# Redesigning a minibinder for a nucleotidyltransferase domain

The target was a nucleotidyltransferase domain-containing protein from the Terrabacteria group. Its binding site combined a helical patch with several strands and their adjoining loops.

Target sequence: MHRSDLDTTALNETFKELALAYTEALKADLGEALVAVVLFGSVARGEAGPQSDIDLLVIVSDLPEGRLARHRCLEKADAALEARLRALRQQGILTDFSPLLKTPEEAVHLTPLYFDLLQDGLILYEREGFFSAILERLRASFQRLGARRIRRGKIRYWELKPDYTYGEVFEI

Starting minibinder: RFRFRPPEEYLEYDEDYYILMLLQFQHAFKNGDEEGMRKVYEHAKYEYEENPDNPEVSYLYHHFKRLYEEFLRERRQ

Modelled complex:
């Protein structure tokens, strides 16, 4: 029982370094088509374990339709990091990259996942403040709606509108 | 602009639908409305089963599942 040889802090730093390396590989391959890369999820929170994936929001101009077709644009970055992932696997660390691909037009539409991005997301790369501007708009909406951070047991989440009444109309 | 509607009016999938589901669930959870939570949870479960690789659908489903289970656990006390 030697999982204590790799503490949680060191593991999460390793995963962040992998996310940065993946980001550099994406920049090298996609050039100006790459608009932003945002780390989220357990790695961004420093809570990842040996089997956690590295969750990334990847915003790319000119993506094709269809999830599988979109993921082909990641093949060179995946290949660039394969040896490092394989080495970690030999140490019992079963991580992989888990990219969510969006075009800039898709990325401006807010979803509940963005609430986690606002709280804990780490922008690893962006052009011209693209995603920072989206988060600033979301942050302003949270203030207007009175959003607050709630803890219930071990669960932490954003309560978007505490005074919400069913059927009410409002803006985000 | 976002306006709530009954779930059956949101038969077409869009991003307002995700936010509506979240708000409806959080409202039910805050008020101890088990039937309201279950209705939204079952919709999210259906979406997840149709599209388990979509991180936004997966996020909502697992978020609701954790809160619903916490609600049930608290009631047993």
């Amino acid at each position: 029982m030697h999982r204590s040889d790799l503490d949680t802090t060191a593991l999460n730093e390793t995963f962040k370094e992998l996310a940065l390396a993946y980001t550099e590989a994406l920049k090298a391959d996609l050039g100006e088509a790459l608009v932003a890369v945002v780390l989220f999820g357990s790695v961004a929170r420093g809570e990842a374990g040996p089997q956690s994936d590295i969750d990334l929001l990847v915003i790319v101009s000119d993506l094709p339709e269809g999830r599988l077709a979109r993921h082909r644009c990641l093949e060179k970055a995946d290949a660039a990091l394969e040896a490092r992932l394989r080495a970690l696997r030999q140490q019992g660390i079963l991580t992989d990259f888990s990219p969510l691909l969006k075009t800039p037009e898709e990325a401006v539409h807010l979803t509940p996942l963005y609430f986690d991005l606002l709280q804990d997301g780490l922008i690893l790369y962006e052009r011209e403040g693209f995603f920072s501007a989206i988060l600033e708009r979301l942050r302003a909406s949270f203030q207007r709606l009175g959003a607050r951070r709630i803890r219930r047991g071990k669960i932490r989440y954003w309560e978007l509108k505490p005074d919400y009444t069913y059927g009410e109309v409002f803006e985000i | 602009r976002f306006r709530f509607r009954p779930p059956e009016e949101y038969l077409e999938y869009d991003e307002d639908y995700y936010i509506l589901m979240l708000l409806q669930f959080q409202h039910a959870f805050k008020n101890g409305d088990e039937e309201g939570m279950r209705k939204v949870y079952e919709h999210a479960k259906y979406e997840y089963e149709e599209n388990p690789d979509n991180p936004e659908v997966s996020y909502l489903y697992h978020h609701f599942k954790r809160l619903y289970e916490e609600f049930l656990r608290e009631r047993r006390q």

All structures and outcomes were computed rather than measured, with each design judged on its predicted interface. Each round altered the template, meaning the best design so far. The binder had 77 residues, and every residue named here with a number of 100 or higher belonged to the target.

## Round 1: Phe4Tyr/His63Phe

Phe4, on the binder's strand, lay against target Tyr164 and Phe170, while His63 in helix 3 touched Tyr157. Predicted engagement of the target was essentially unchanged, and the template was kept. Tyr4 contacted Tyr166 instead, and Phe63 still met Tyr157, suggesting that either ring could serve there.

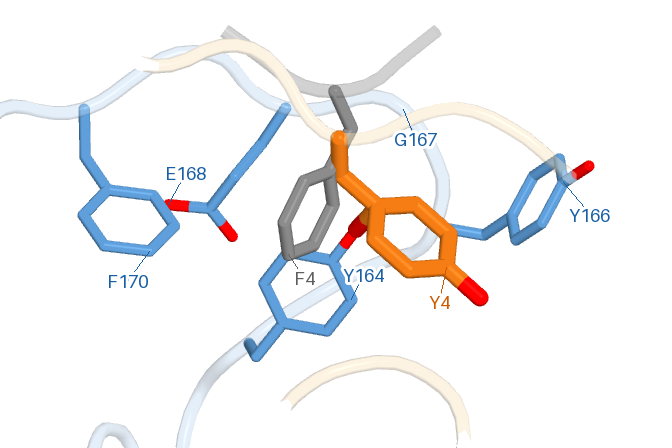
Phe4Tyr near target Tyr164, Tyr166 and Phe170, with the old side chain gray, the new one orange and target residues blue. Only one of the repeated predictions is pictured each time, with dashes for its possible hydrogen bonds; a bond that most other predictions lack is treated as absent in the text.

## Round 2: Leu67Val/Glu74Trp

In helix 3, Leu67 touched target Ile155 and Tyr157, and Glu74 formed a salt bridge with Arg152. In silico, affinity declined relative to the template. The shorter Val67 reached only Ile155, Trp74 merely grazed Arg152, and Phe4 lost Phe170. Losing the charge pair, the packing or both probably explained the decline.

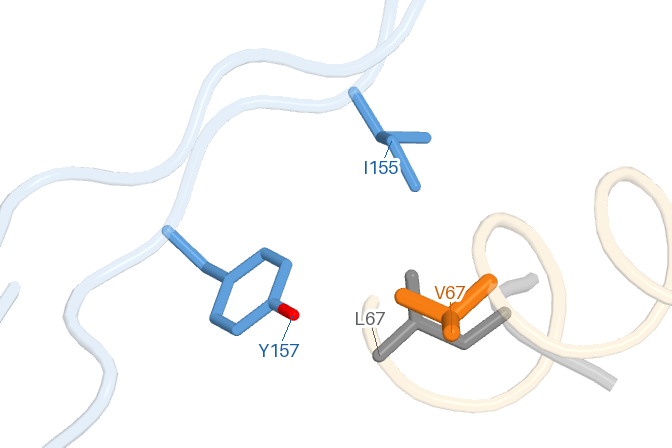
Leu67Val beside target Ile155 and Tyr157.

## Round 3: Phe2Tyr/Leu67Val

Leu67 was shortened again, now alongside a change to strand residue Phe2, whose backbone hydrogen-bonded to that of target Phe170. The resulting design was predicted to bind about as tightly as the template, which stayed. Tyr2 kept the bond and added packing against Phe170 and Ile172, while Val67 again missed Tyr157. Either valine cost little or the new packing offset it.

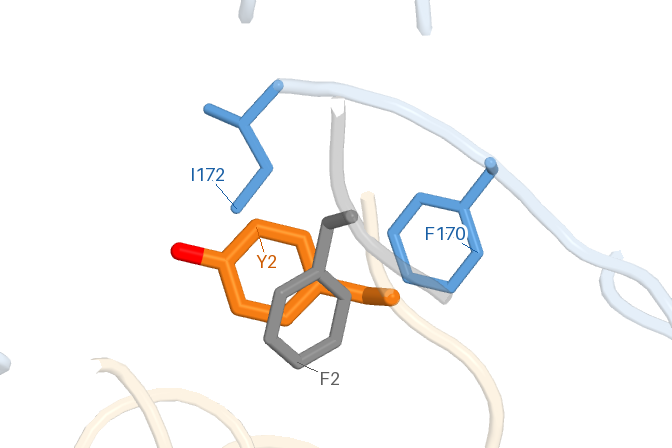
Phe2Tyr beside target Phe170 and Ile172.

## Round 4: Gln24Glu/Phe29Leu

In helix 1, Gln24 rested against target Tyr166 and Phe29 against Arg152. Following these substitutions, the binder was expected to hold about as tightly as before, and neither was adopted. Glu24 had no lasting target contact, whereas Leu29 still met Arg152, so that contact apparently did not require a ring.

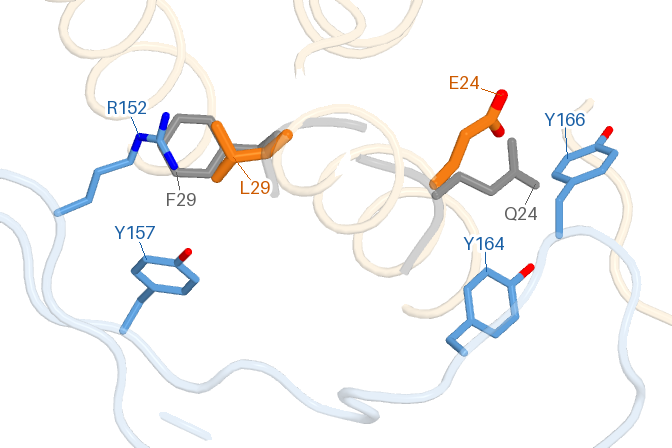
Gln24Glu/Phe29Leu with target Arg152, Tyr157, Tyr164 and Tyr166.

## Round 5: Phe4Ile/Leu22Tyr

Phe4 touched target Tyr164 and Phe170, and Leu22 in helix 1 sat against Pro112 and Phe115. The variant behaved as an improved binder in the models and became the template.

Ile4 paired its backbone with Phe170 and packed against Phe170 and Ile172. Tyr22 kept leucine's partners and added a hydrogen bond to the Trp158 backbone. Both may have helped, since β-branched isoleucine suits strands and tyrosine carries a polar tip beyond its hydrophobic ring.

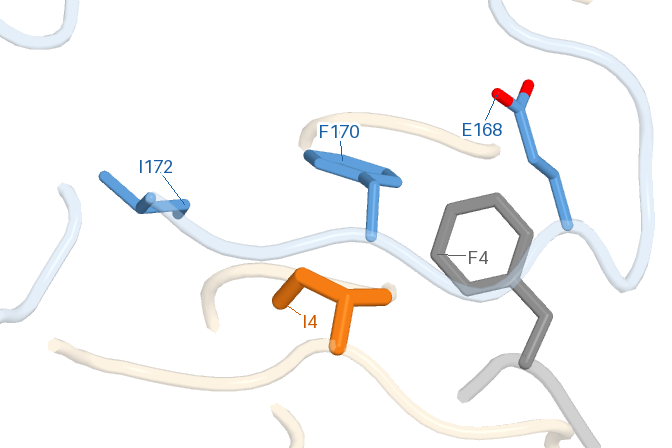
Phe4Ile near target Glu168, Phe170 and Ile172, with the old binder overlaid on the new pose.

## Round 6: Arg1Gly/Arg3Lys

At the binder's N terminus, Arg1 touched target Glu171 and Arg3 touched Val169. Modelled engagement persisted at about the same level, so the template stood. Gly1 only brushed Ile172, while Lys3 retained Val169. Neither arginine seemed essential.

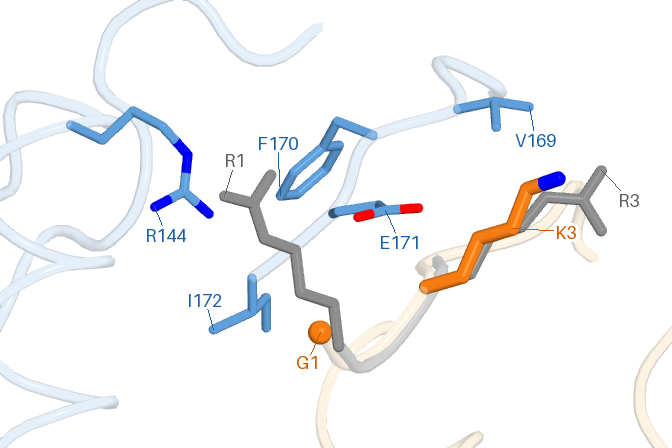
Arg1Gly/Arg3Lys near target Arg144, Val169, Glu171 and Ile172.

## Round 7: Leu23Asn/Gln26Val

In helix 1, Leu23 nestled among target Leu160, Tyr164 and Phe170, while Gln26 touched Glu159 and hydrogen-bonded to the backbones of Leu160 and Lys161. Computed affinity fell below the template's.

Asn23 scarcely reached leucine's partners, and Val26 lay against Tyr157 without the hydrogen bonds. A polar group now faced a hydrophobic patch and a nonpolar one faced backbone, and either mismatch could have caused the loss.

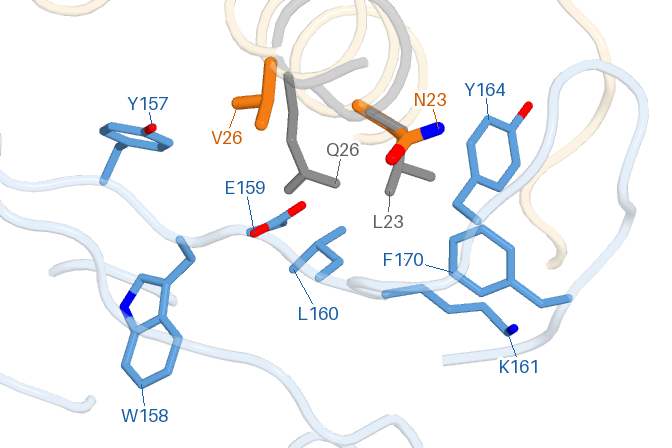
Leu23Asn/Gln26Val with target Tyr157, Leu160, Lys161, Tyr164 and Phe170.

## Round 8: Arg3Lys/Tyr18Met

Arg3 contacted target Val169, and Tyr18 in helix 1 contacted Pro112. This pair of substitutions gave a tighter predicted binder, which became the template. Lys3 kept Val169, while Met18 reached both Thr111 and Pro112. Flexible methionine may have fitted this surface better. The neutral result with Lys3 in round 6 pointed the same way, although neither substitution was tested alone.

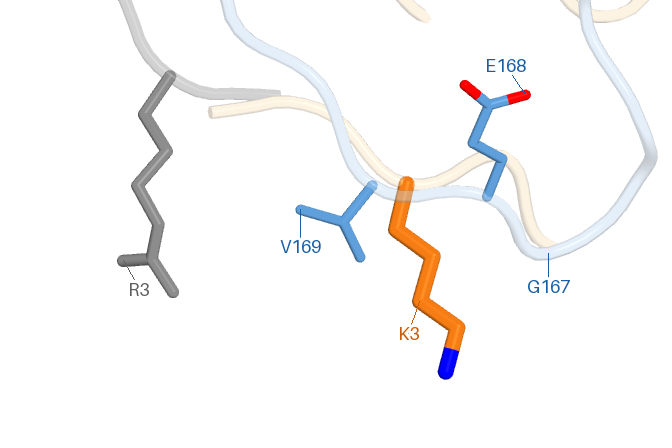
Arg3Lys near target Gly167, Glu168 and Val169, with the old binder overlaid on the new pose.

## Round 9: His43Tyr/Arg75Ala

Neither His43 in helix 2 nor Arg75 in helix 3 touched the target consistently. After the substitutions, predicted binding was about as tight as before, and the template was retained. The new residues found no stable partners either, which probably explained the lack of effect.

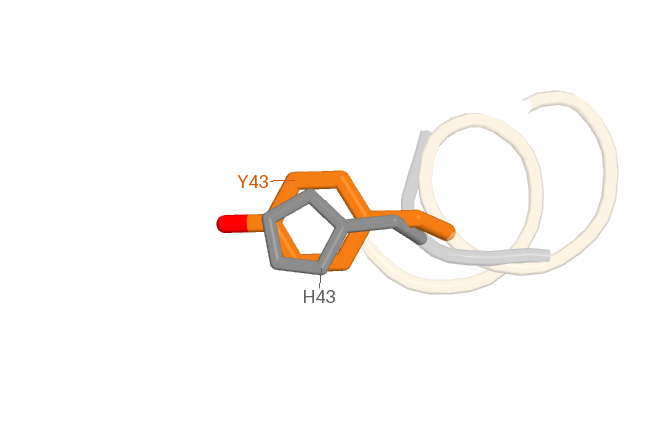
His43Tyr, with no target residue near enough to draw.

## Round 10: Gln24Asp/Tyr59His

Gln24 only skimmed target Tyr166, while Tyr59 in helix 3 lay against Pro112, Leu113 and Asp116. The modelled variant behaved as the template's equal and was not carried forward. Asp24 gained a hydrogen bond to Tyr164 and His59 one to Asp116, while Lys3 lost Val169. The contacts did not explain why these extra bonds brought no gain.

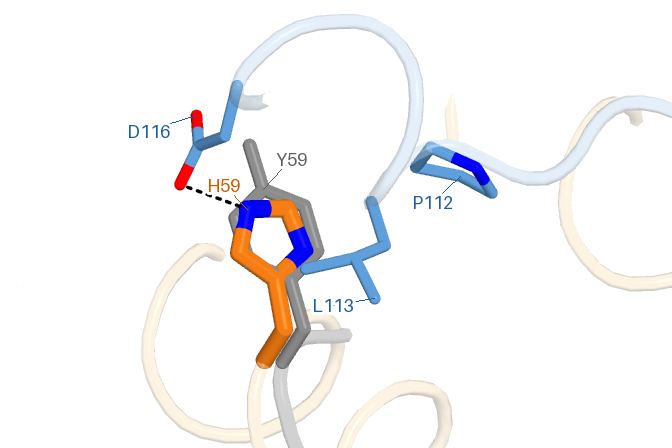
Tyr59His beside target Pro112, Leu113 and Asp116.

## Round 11: Glu56Phe/Glu74Asp

Glu56 in helix 3 formed a salt bridge with target Lys102, hydrogen-bonded to Thr111 and touched Leu100 and Leu113. Glu74 paired with Arg152. Predicted engagement waned in this variant.

Asp74 preserved its salt bridge, whereas Phe56 kept the packing but lost both polar interactions. Their loss was the likelier cause, despite new hydrogen bonds elsewhere.

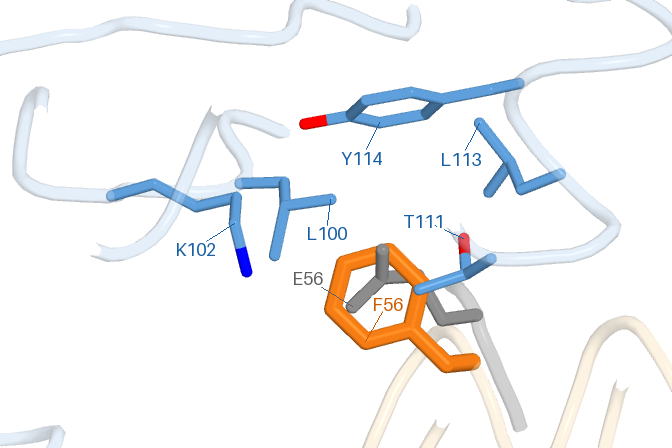
Glu56Phe among target Leu100, Lys102, Thr111 and Leu113.

## Round 12: Arg1Lys/Ile4Leu

Arg1 touched target Glu171. In this template's model, Ile4 lay against Tyr164 and Tyr166, its backbone bonded to Tyr164. In silico, the variant's affinity was on par with the template's, and it was set aside.

Lys1 formed a salt bridge with Glu171 but approached the like-charged Arg144, perhaps cancelling the benefit. Leu4 paired its backbone with Phe170, suggesting that the strand had more than one comparable arrangement.

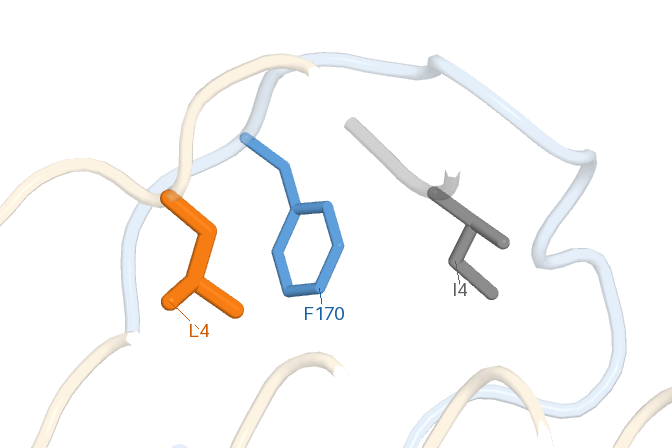
Ile4Leu beside target Phe170, with the old binder overlaid on the new pose.

## Round 13: Arg1Lys/Tyr22His

Arg1, next to target Glu171, was replaced together with Tyr22, which touched Pro112 and Phe115 and bonded to the Trp158 backbone. The result was a looser predicted binder than the template.

Lys1 made only faint contacts, and His22 kept Phe115 alone. Because Arg1Lys had been tolerated in round 12, the likelier cause was histidine's shorter reach, which left Pro112 and Trp158 unengaged by this position.

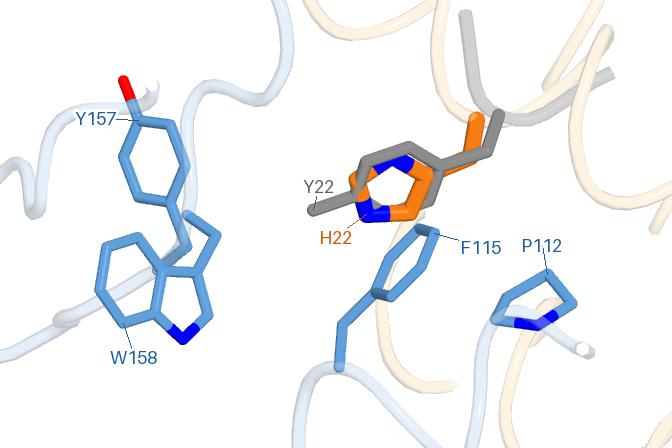
Tyr22His with target Pro112, Phe115, Tyr157 and Trp158.

## Round 14: Ile4Arg/Tyr22Met

Ile4 rested on target Tyr164 and Tyr166, and Tyr22 spanned Pro112, Phe115 and the Trp158 backbone. The variant behaved as a compromised binder in the predictions.

Arg4 lay along Gly167, Glu168 and Val169, and Lys3 lost Val169. Met22 kept the hydrophobic contacts but lacked the hydrogen bond. This again suggested a role for the tyrosine hydroxyl, although the altered strand could also have contributed.

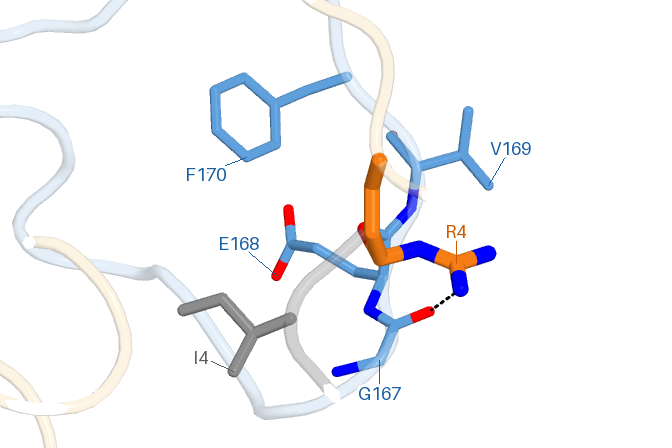
Ile4Arg near target Gly167, Glu168, Val169 and Phe170, with the old binder overlaid on the new pose.

## Round 15: Gln26Arg/Pro55Asn

Gln26 hydrogen-bonded to the backbones of target Trp158 and Leu160, while Pro55, early in helix 3, touched Leu100. Following these substitutions, the binder was expected to bind far less tightly than the template.

Asn55 still met Leu100, but Arg26 lost the backbone bonds and settled against Tyr157, which His63 no longer touched. As with valine in round 7, losing glutamine's amide was a plausible cause. Removing proline may also have disturbed the start of the helix.

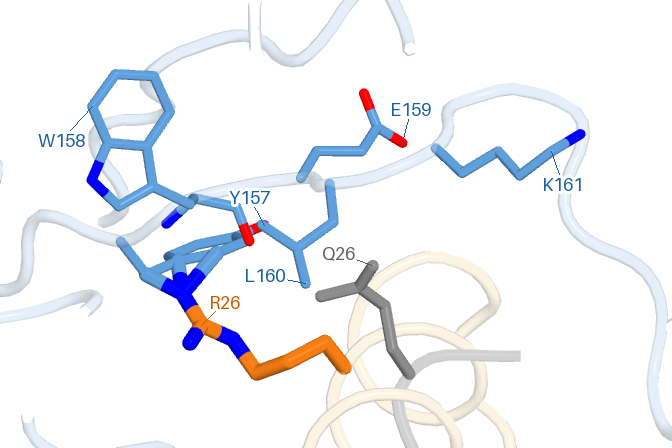
Gln26Arg beside the target stretch from Tyr157 to Lys161.

## Round 16: Phe2Val/Tyr59His

Phe2 paired its backbone with target Phe170 and packed against Phe170 and Ile172. Tyr59 touched Pro112, Leu113 and Asp116. Predicted engagement intensified, and the variant became the template.

Val2 packed against Ile172 and paired with its backbone, while His59 touched Leu113 and hydrogen-bonded to Asp116. His59 had made that bond in round 10 without a net gain, so the new strand pairing may have mattered, alone or together with it.

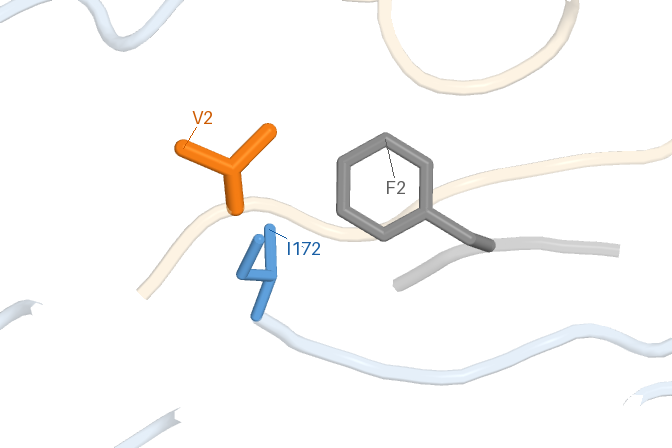
Phe2Val beside target Ile172, with the old binder overlaid on the new pose.

## The final design

The round 16 variant was the best overall and was predicted to bind far better than the starting design. It carried Phe2Val/Arg3Lys/Phe4Ile/Tyr18Met/Leu22Tyr/Tyr59His.

Final sequence: RVKIRPPEEYLEYDEDYMILMYLQFQHAFKNGDEEGMRKVYEHAKYEYEENPDNPEVSHLYHHFKRLYEEFLRERRQ

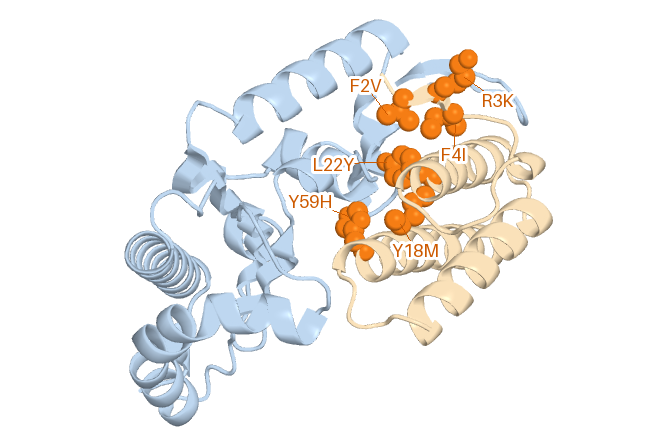
The final complex, with the target pale blue, the binder pale orange and the side chains that differ from the start as orange spheres.

## What this target wanted from a binder

Because substitutions came in pairs, preferences at single positions remained inferences. On the binder's strand, the predictions favored β-branched Val2 and Ile4, paired with the backbones of target Ile172 and Phe170.

In helix 1, they favored flexible Met18 against Pro112 and hydrophobic Leu23 against Leu160, Tyr164 and Phe170. Tyr22 and Gln26 supplied side chains of the length and polarity to bond to the target backbone between Trp158 and Lys161.

In helix 3, they favored acidic residues at positions 56 and 74, facing Lys102 and Arg152. His59 offered a hydrogen bond to Asp116, and Leu67 covered Ile155 and Tyr157.

Positions 1, 24, 29, 43 and 75 appeared tolerant of the changes tried. The changes to avoid were those that removed the bonds from Tyr22 or Gln26 to the target backbone, the packing of Leu23, or either helix 3 salt bridge, since every such variant was predicted to bind more weakly.